# A minibinder against pseudouridine synthase A

The target is ribosomal large subunit pseudouridine synthase A from Pseudomonadota, an enzyme that converts uridine to pseudouridine in RNA. The site combines an exposed β-strand edge toward its C-terminus with a neighboring stretch near its N-terminus.

Target sequence: MFPIVFQHPDFVVINKPAGISVHRDDNLHGLTAQVAEQLGVSQVWLVHRLDKMTSGLLILALNAKAAAELSGLFAQRNVEKFYIALSDKQPRRKQGKICGDMARSRRGTWKLLTSQQNPAVTQYFSAGTGTGLRLFLLRPATGKTHQIRVALKSEGAVILGDPLYGSAEYGPGEIADRGYLHAWQLRFTYQGMEYQVSALPEAGQCFALSGVLQQLAQWAEPWTLPWPAVRVPAATDDESE

Starting binder, 71 residues: GEILLQKVRVITPRSTVTFRDYLGGGDISLRITEKPHSDADDVDLAEEALLAELIRYAREINEEMKRRLRQ

All structures here are predicted, and each outcome reflects a computed assessment of the interface rather than a measurement.

The binder's first strand runs antiparallel to the target's edge, with L5, K7, R9 and I11 making backbone hydrogen bonds to target L200, S198, Q196 and E194, respectively. Its helix lies across target F6 to P9. Each trial mutates the working design, meaning the best binder so far, and is compared with it. Residues belong to the binder unless marked as the target's.

## Trial 1: R9→K

The R9 side chain hydrogen-bonds to target Q196 and forms a salt bridge with target E221. Lysine is predicted to be tolerated. It loses both interactions but retains backbone pairing and packing with target Q196, which apparently suffice here. Like every tie, it is not carried forward.

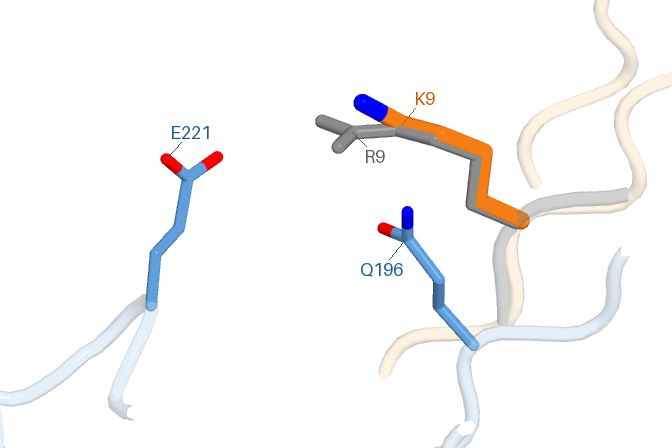
R9→K beside target Q196 and E221, with the old side chain gray, the new one orange and target residues blue. In every panel, a dashed line is a polar contact in that particular model; the text follows the consensus of the predictions, so the two can differ.

## Trial 2: N62→L

N62 sits in the helix without a lasting target contact. The variant scores level with the working design. Leucine also stays clear of the target, so its hydrophobic surface probably adds nothing to the interface.

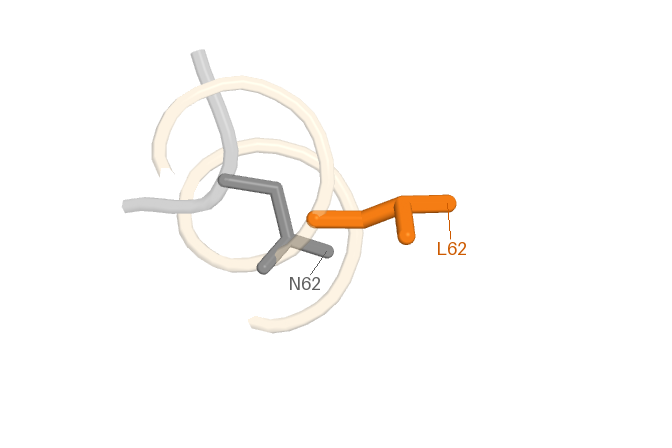
N62→L, with no target residue close enough to draw.

## Trial 3: L4→F and Q6→M

On the first strand, L4 grazes target L200, while Q6 rests against target V5 and A199 and hydrogen-bonds to the former's backbone. The calculation is indifferent to the pair. F4 remains peripheral, M6 keeps the packing without the hydrogen bond, and I3 picks up target L216 and A217. These changes may be minor or may cancel.

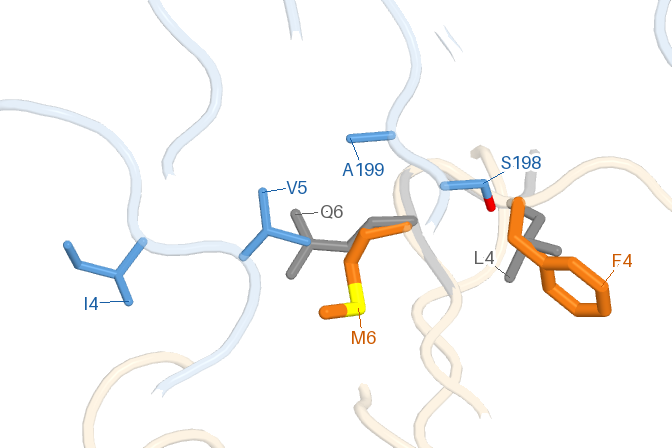
L4→F and Q6→M near target I4, V5, S198 and A199.

## Trial 4: R68→E

R68, late in the helix, has no stable partner on the target in this design. Reversing its charge is expected neither to help nor to hurt. Glutamate finds no partner either, which may explain the tolerance.

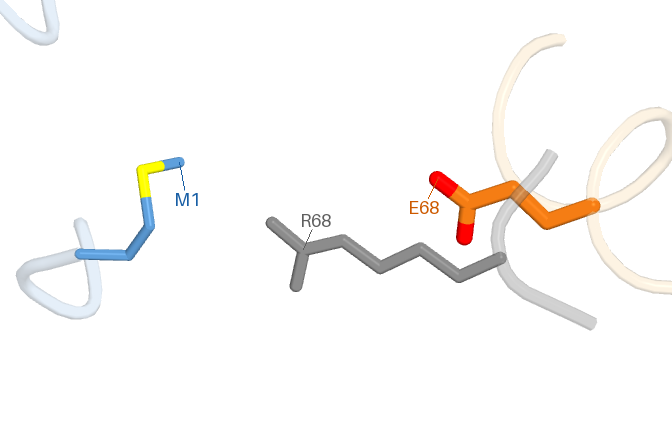
R68→E near target M1.

## Trial 5: Y57→H

From the helix, Y57 leans on target F6 and Q7 and hydrogen-bonds to the backbone of target V5. Histidine scores about the same. It merely brushes target V5, and V10 loses contact with target F6, so the contacts suggest a cost that does not appear.

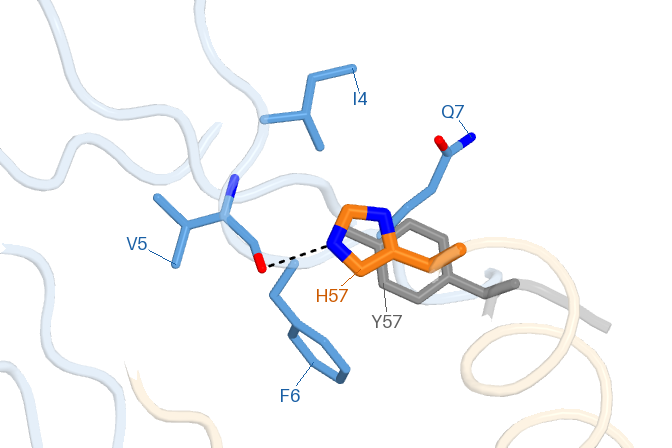
Y57→H beside target I4, V5, F6 and Q7.

## Trial 6: V10→A

V10 projects from the first strand against target F6 and Y195. Alanine is predicted to be severely damaging, and the binder can no longer be placed with confidence. A lone methyl group probably leaves the space beside these aromatic rings underfilled.

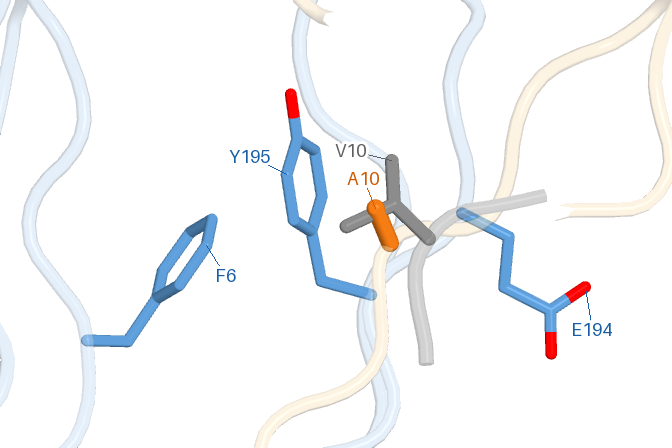
V10→A laid onto the earlier pose, with target F6, E194 and Y195.

## Trial 7: S15→K

S15, on the second strand, makes no persistent contact with the target. Lysine scores far above the working design and is carried forward. K15 does not engage the target either, but the helix gains contacts: L50 with target P9, and L54 and Y57 with target H8. An indirect effect on how the helix sits is plausible, though its mechanism is unclear.

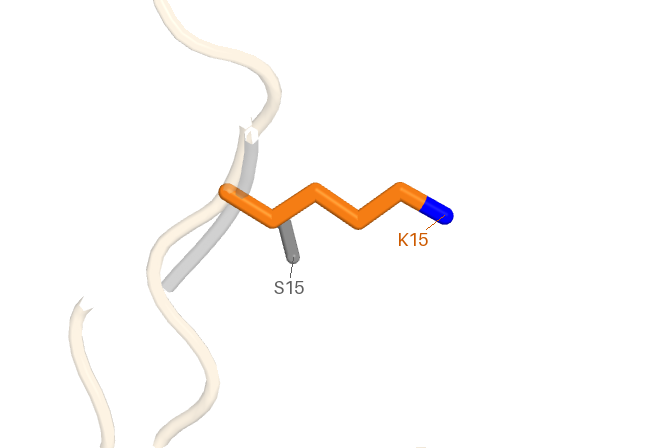
S15→K, with no target residue within drawing range.

## Trial 8: T12→Y and R68→V

T12 on the first strand touches target M193, and R68 now forms a salt bridge with target E202. The calculation strongly disfavors the pair and yields no reliable placement. Tyrosine could crowd the strand's end, while valine cannot form the salt bridge and suits helices poorly. Neither mutation can be singled out.

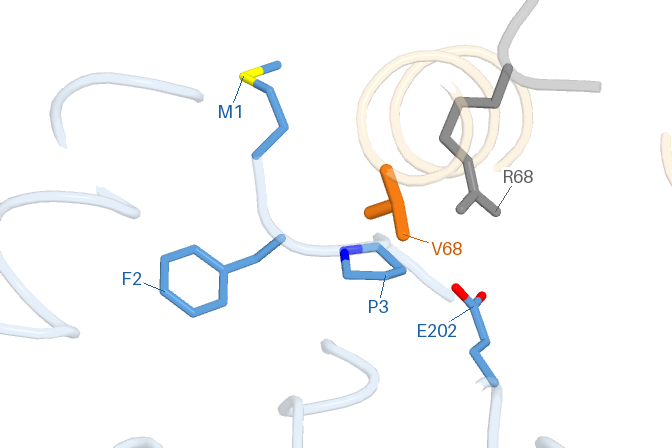
R68→V laid onto the earlier pose, with target M1, F2, P3 and E202.

## Trial 9: D41→T and D42→G

Both aspartates lie in a loop with no sustained target contact. Replacing them is predicted to be advantageous, and both mutations join the working design. The new residues also stay off the interface, while R68 gains contact with target P3 and Y57 loses contact with target P9. Reduced charge repulsion or an easier turn at glycine might help, but the contacts do not settle it.

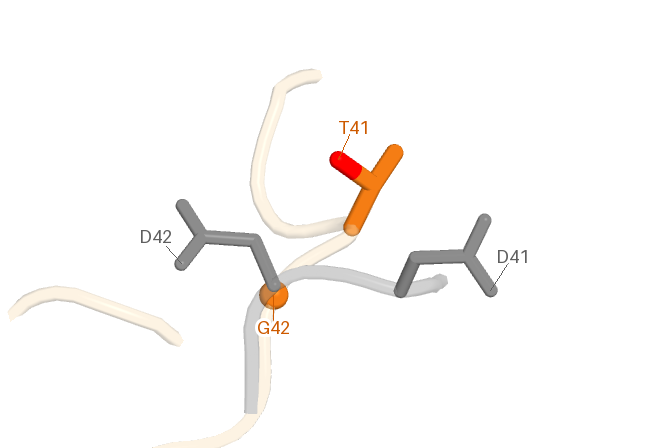
D41→T and D42→G, with the old binder laid onto the new pose and no target residue near enough to draw.

## Trial 10: V8→L

V8, in the middle of the paired strand, nestles against target F6 and V197. Leucine scores far below the working design. It reaches target F6 but not V197, and V10 loses target F6, although I3 gains target L213. The longer side chain probably fits poorly here and disturbs its neighbor's packing.

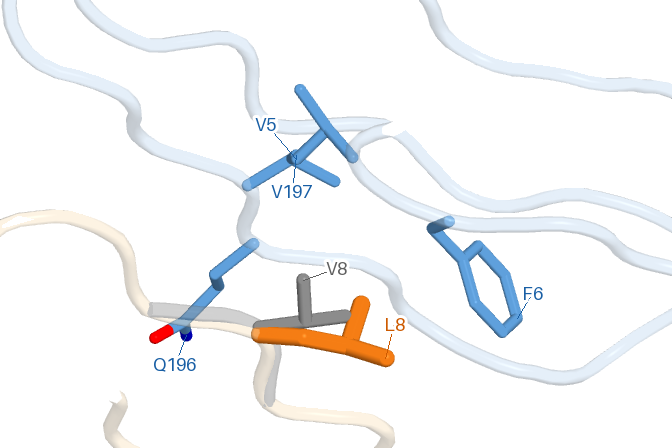
V8→L among target V5, F6, Q196 and V197.

## Trial 11: R9→K and G42→D

R9 still engages target Q196 and E221, whereas G42 has no regular target partner. Together the mutations are expected to hurt badly. K9 again loses the side-chain hydrogen bond and salt bridge, and D42 adds no contact. Since lysine alone is tolerated in trial 1, suspicion falls on the restored aspartate or the combination, though the background has also changed.

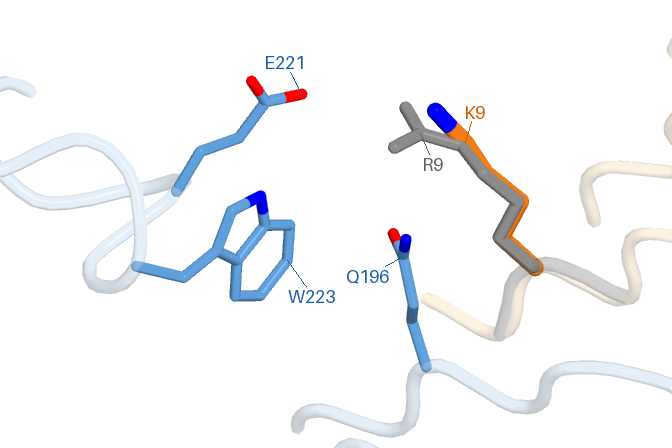
R9→K beside target Q196, E221 and W223.

## Trial 12: Q6→F and R68→K

Q6 lies against target V5 and A199, while R68 touches target P3 and pairs with target E202. The variant scores on a par with the working design. F6 on the binder keeps glutamine's partners, K68 only skims target M1, and Y57 regains target P9. The arginine's contacts look dispensable, unless the other changes compensate.

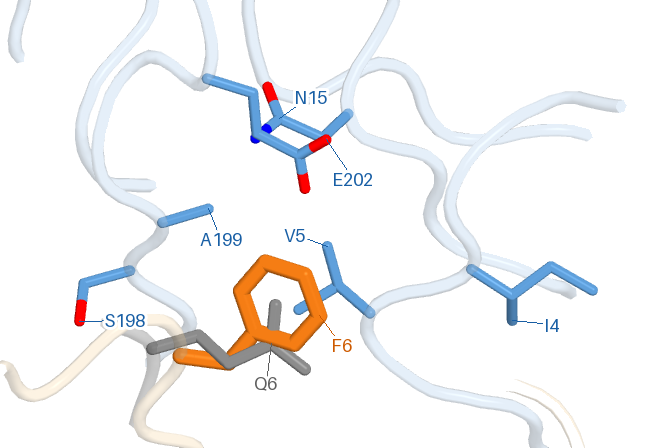
Q6→F with nearby target residues including V5, A199 and E202.

## Trial 13: L5→V

L5 pairs through its backbone with target L200. Valine is disfavored by the calculation. The hydrogen bonding survives and I61 gains contact with target Q7, so the contacts leave the decline unexplained.

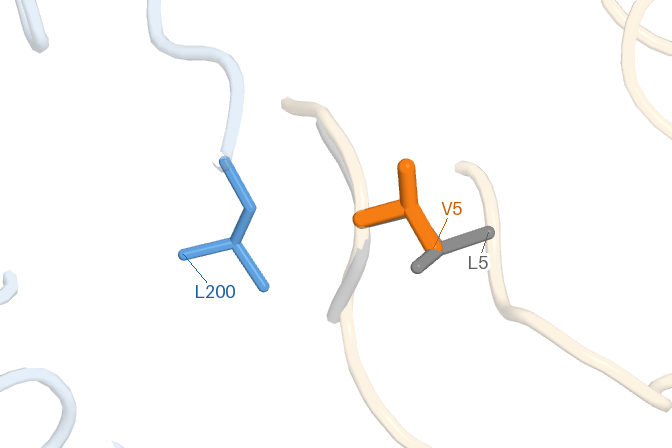
L5→V beside target L200.

## Trial 14: Q6→F

Q6, resting on target V5 and A199, now changes alone. Phenylalanine is predicted to be tolerated, without benefit. It keeps both partners, while Y57 gains target P9 and R68 loses target P3 and E202. This position seems to have room for a ring without needing one.

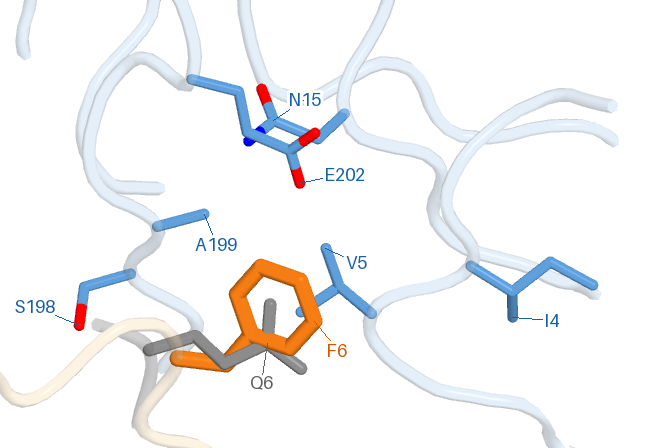
Q6→F near target I4, V5, N15, S198, A199 and E202.

## Trial 15: I61→V

I61 reaches from the helix to target I4 and F6. Shortening it is expected to hurt. Valine keeps target I4 but trades target F6 for V5, and Y57 gains target P9. Isoleucine's extra carbon probably supplies the reach needed to cover the aromatic ring.

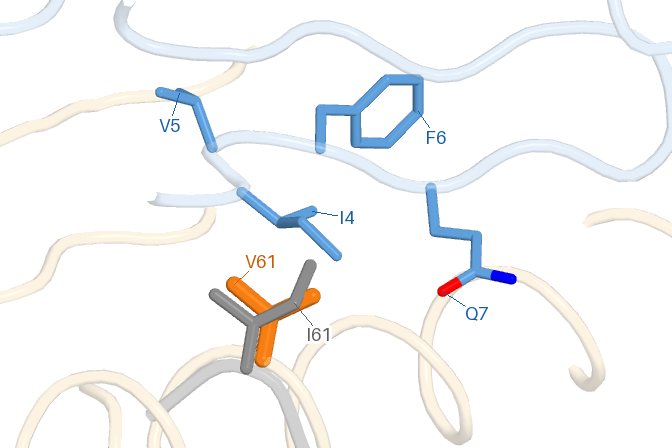
I61→V facing target I4, V5, F6 and Q7.

## Trial 16: Q6→S and V10→S

Q6 contacts target V5 and A199, and V10 contacts target F6 and Y195. The double serine scores far below the working design, with no dependable model of the complex. Given trial 6, losing nonpolar bulk at position 10 is the likelier cause, though Q6→S may contribute.

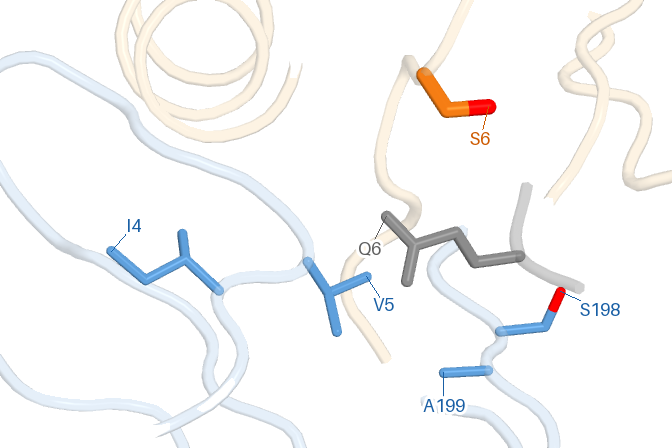
Q6→S laid onto the earlier pose, with target I4, V5, S198 and A199.

## Trial 17: L54→I and Y57→A

In the helix, L54 covers target F6 and H8, and Y57 covers target Q7 and H8. The pair is predicted to be damaging. I54 retains only target F6, and A57 scarcely reaches target Q7. Losing both contacts with target H8 may be responsible, but the two mutations' shares are unknown.

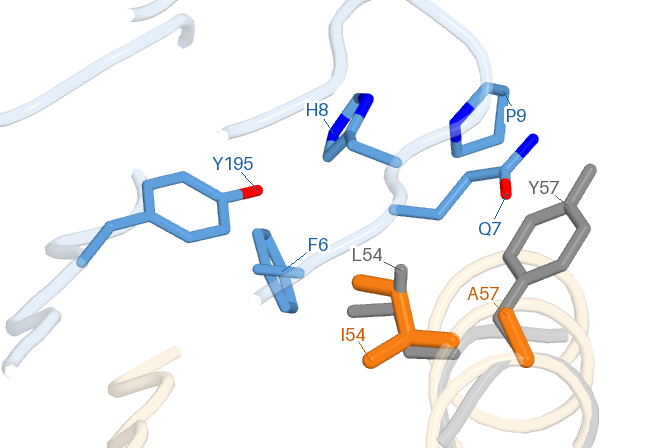
L54→I and Y57→A beside target F6, Q7, H8, P9 and Y195.

## Trial 18: L4→F and L5→V

L4 lightly touches target L200, with which L5 pairs through its backbone. The calculation neither favors nor disfavors the combination. F4 grazes target S198 and L200, and the valine preserves the pairing. Phenylalanine seems to offset the cost of L5→V alone, though the contacts do not show how.

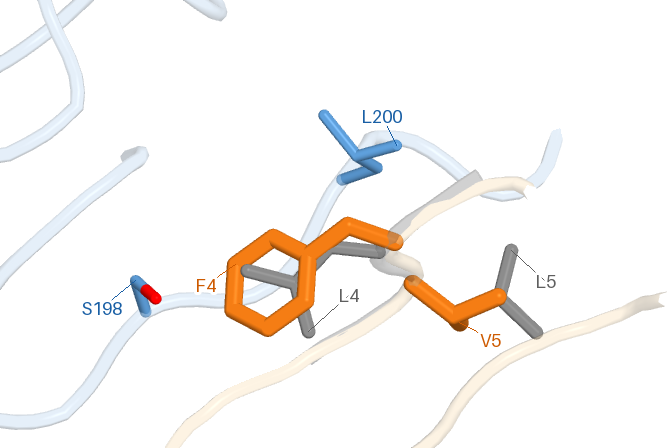
L4→F and L5→V near target S198 and L200.

## The resulting design: S15→K, D41→T and D42→G

The best design carries these three mutations, scores far above the start and has a confidently predicted interface.

Final sequence: GEILLQKVRVITPRKTVTFRDYLGGGDISLRITEKPHSDATGVDLAEEALLAELIRYAREINEEMKRRLRQ

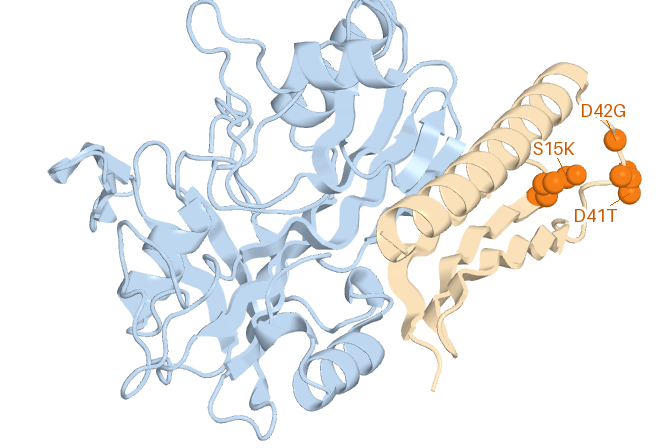
The final complex, with the target pale blue, the binder pale orange and side chains that differ from the start as orange spheres.

## What the target wants

The predictions favor a strand whose positions 5, 7, 9 and 11 pair with the target's edge from E194 to L200, together with closely fitted nonpolar side chains around target F6. Valine suits positions 8 and 10, and isoleucine suits 61. L54 and Y57 are jointly favored over target H8, although histidine at 57 is tolerated in the starting design. Leucine is the safer choice at 5.

Position 6 accepts glutamine, methionine or phenylalanine, and the salt bridges from R9 and R68 can each be lost in some variants without predicted cost. Away from the interface, the predictions favor K15 and the T41–G42 loop. They argue against leucine at 8, small or polar replacements at 10 and shortening at 61, and against combining T12→Y with R68→V or R9→K with G42→D.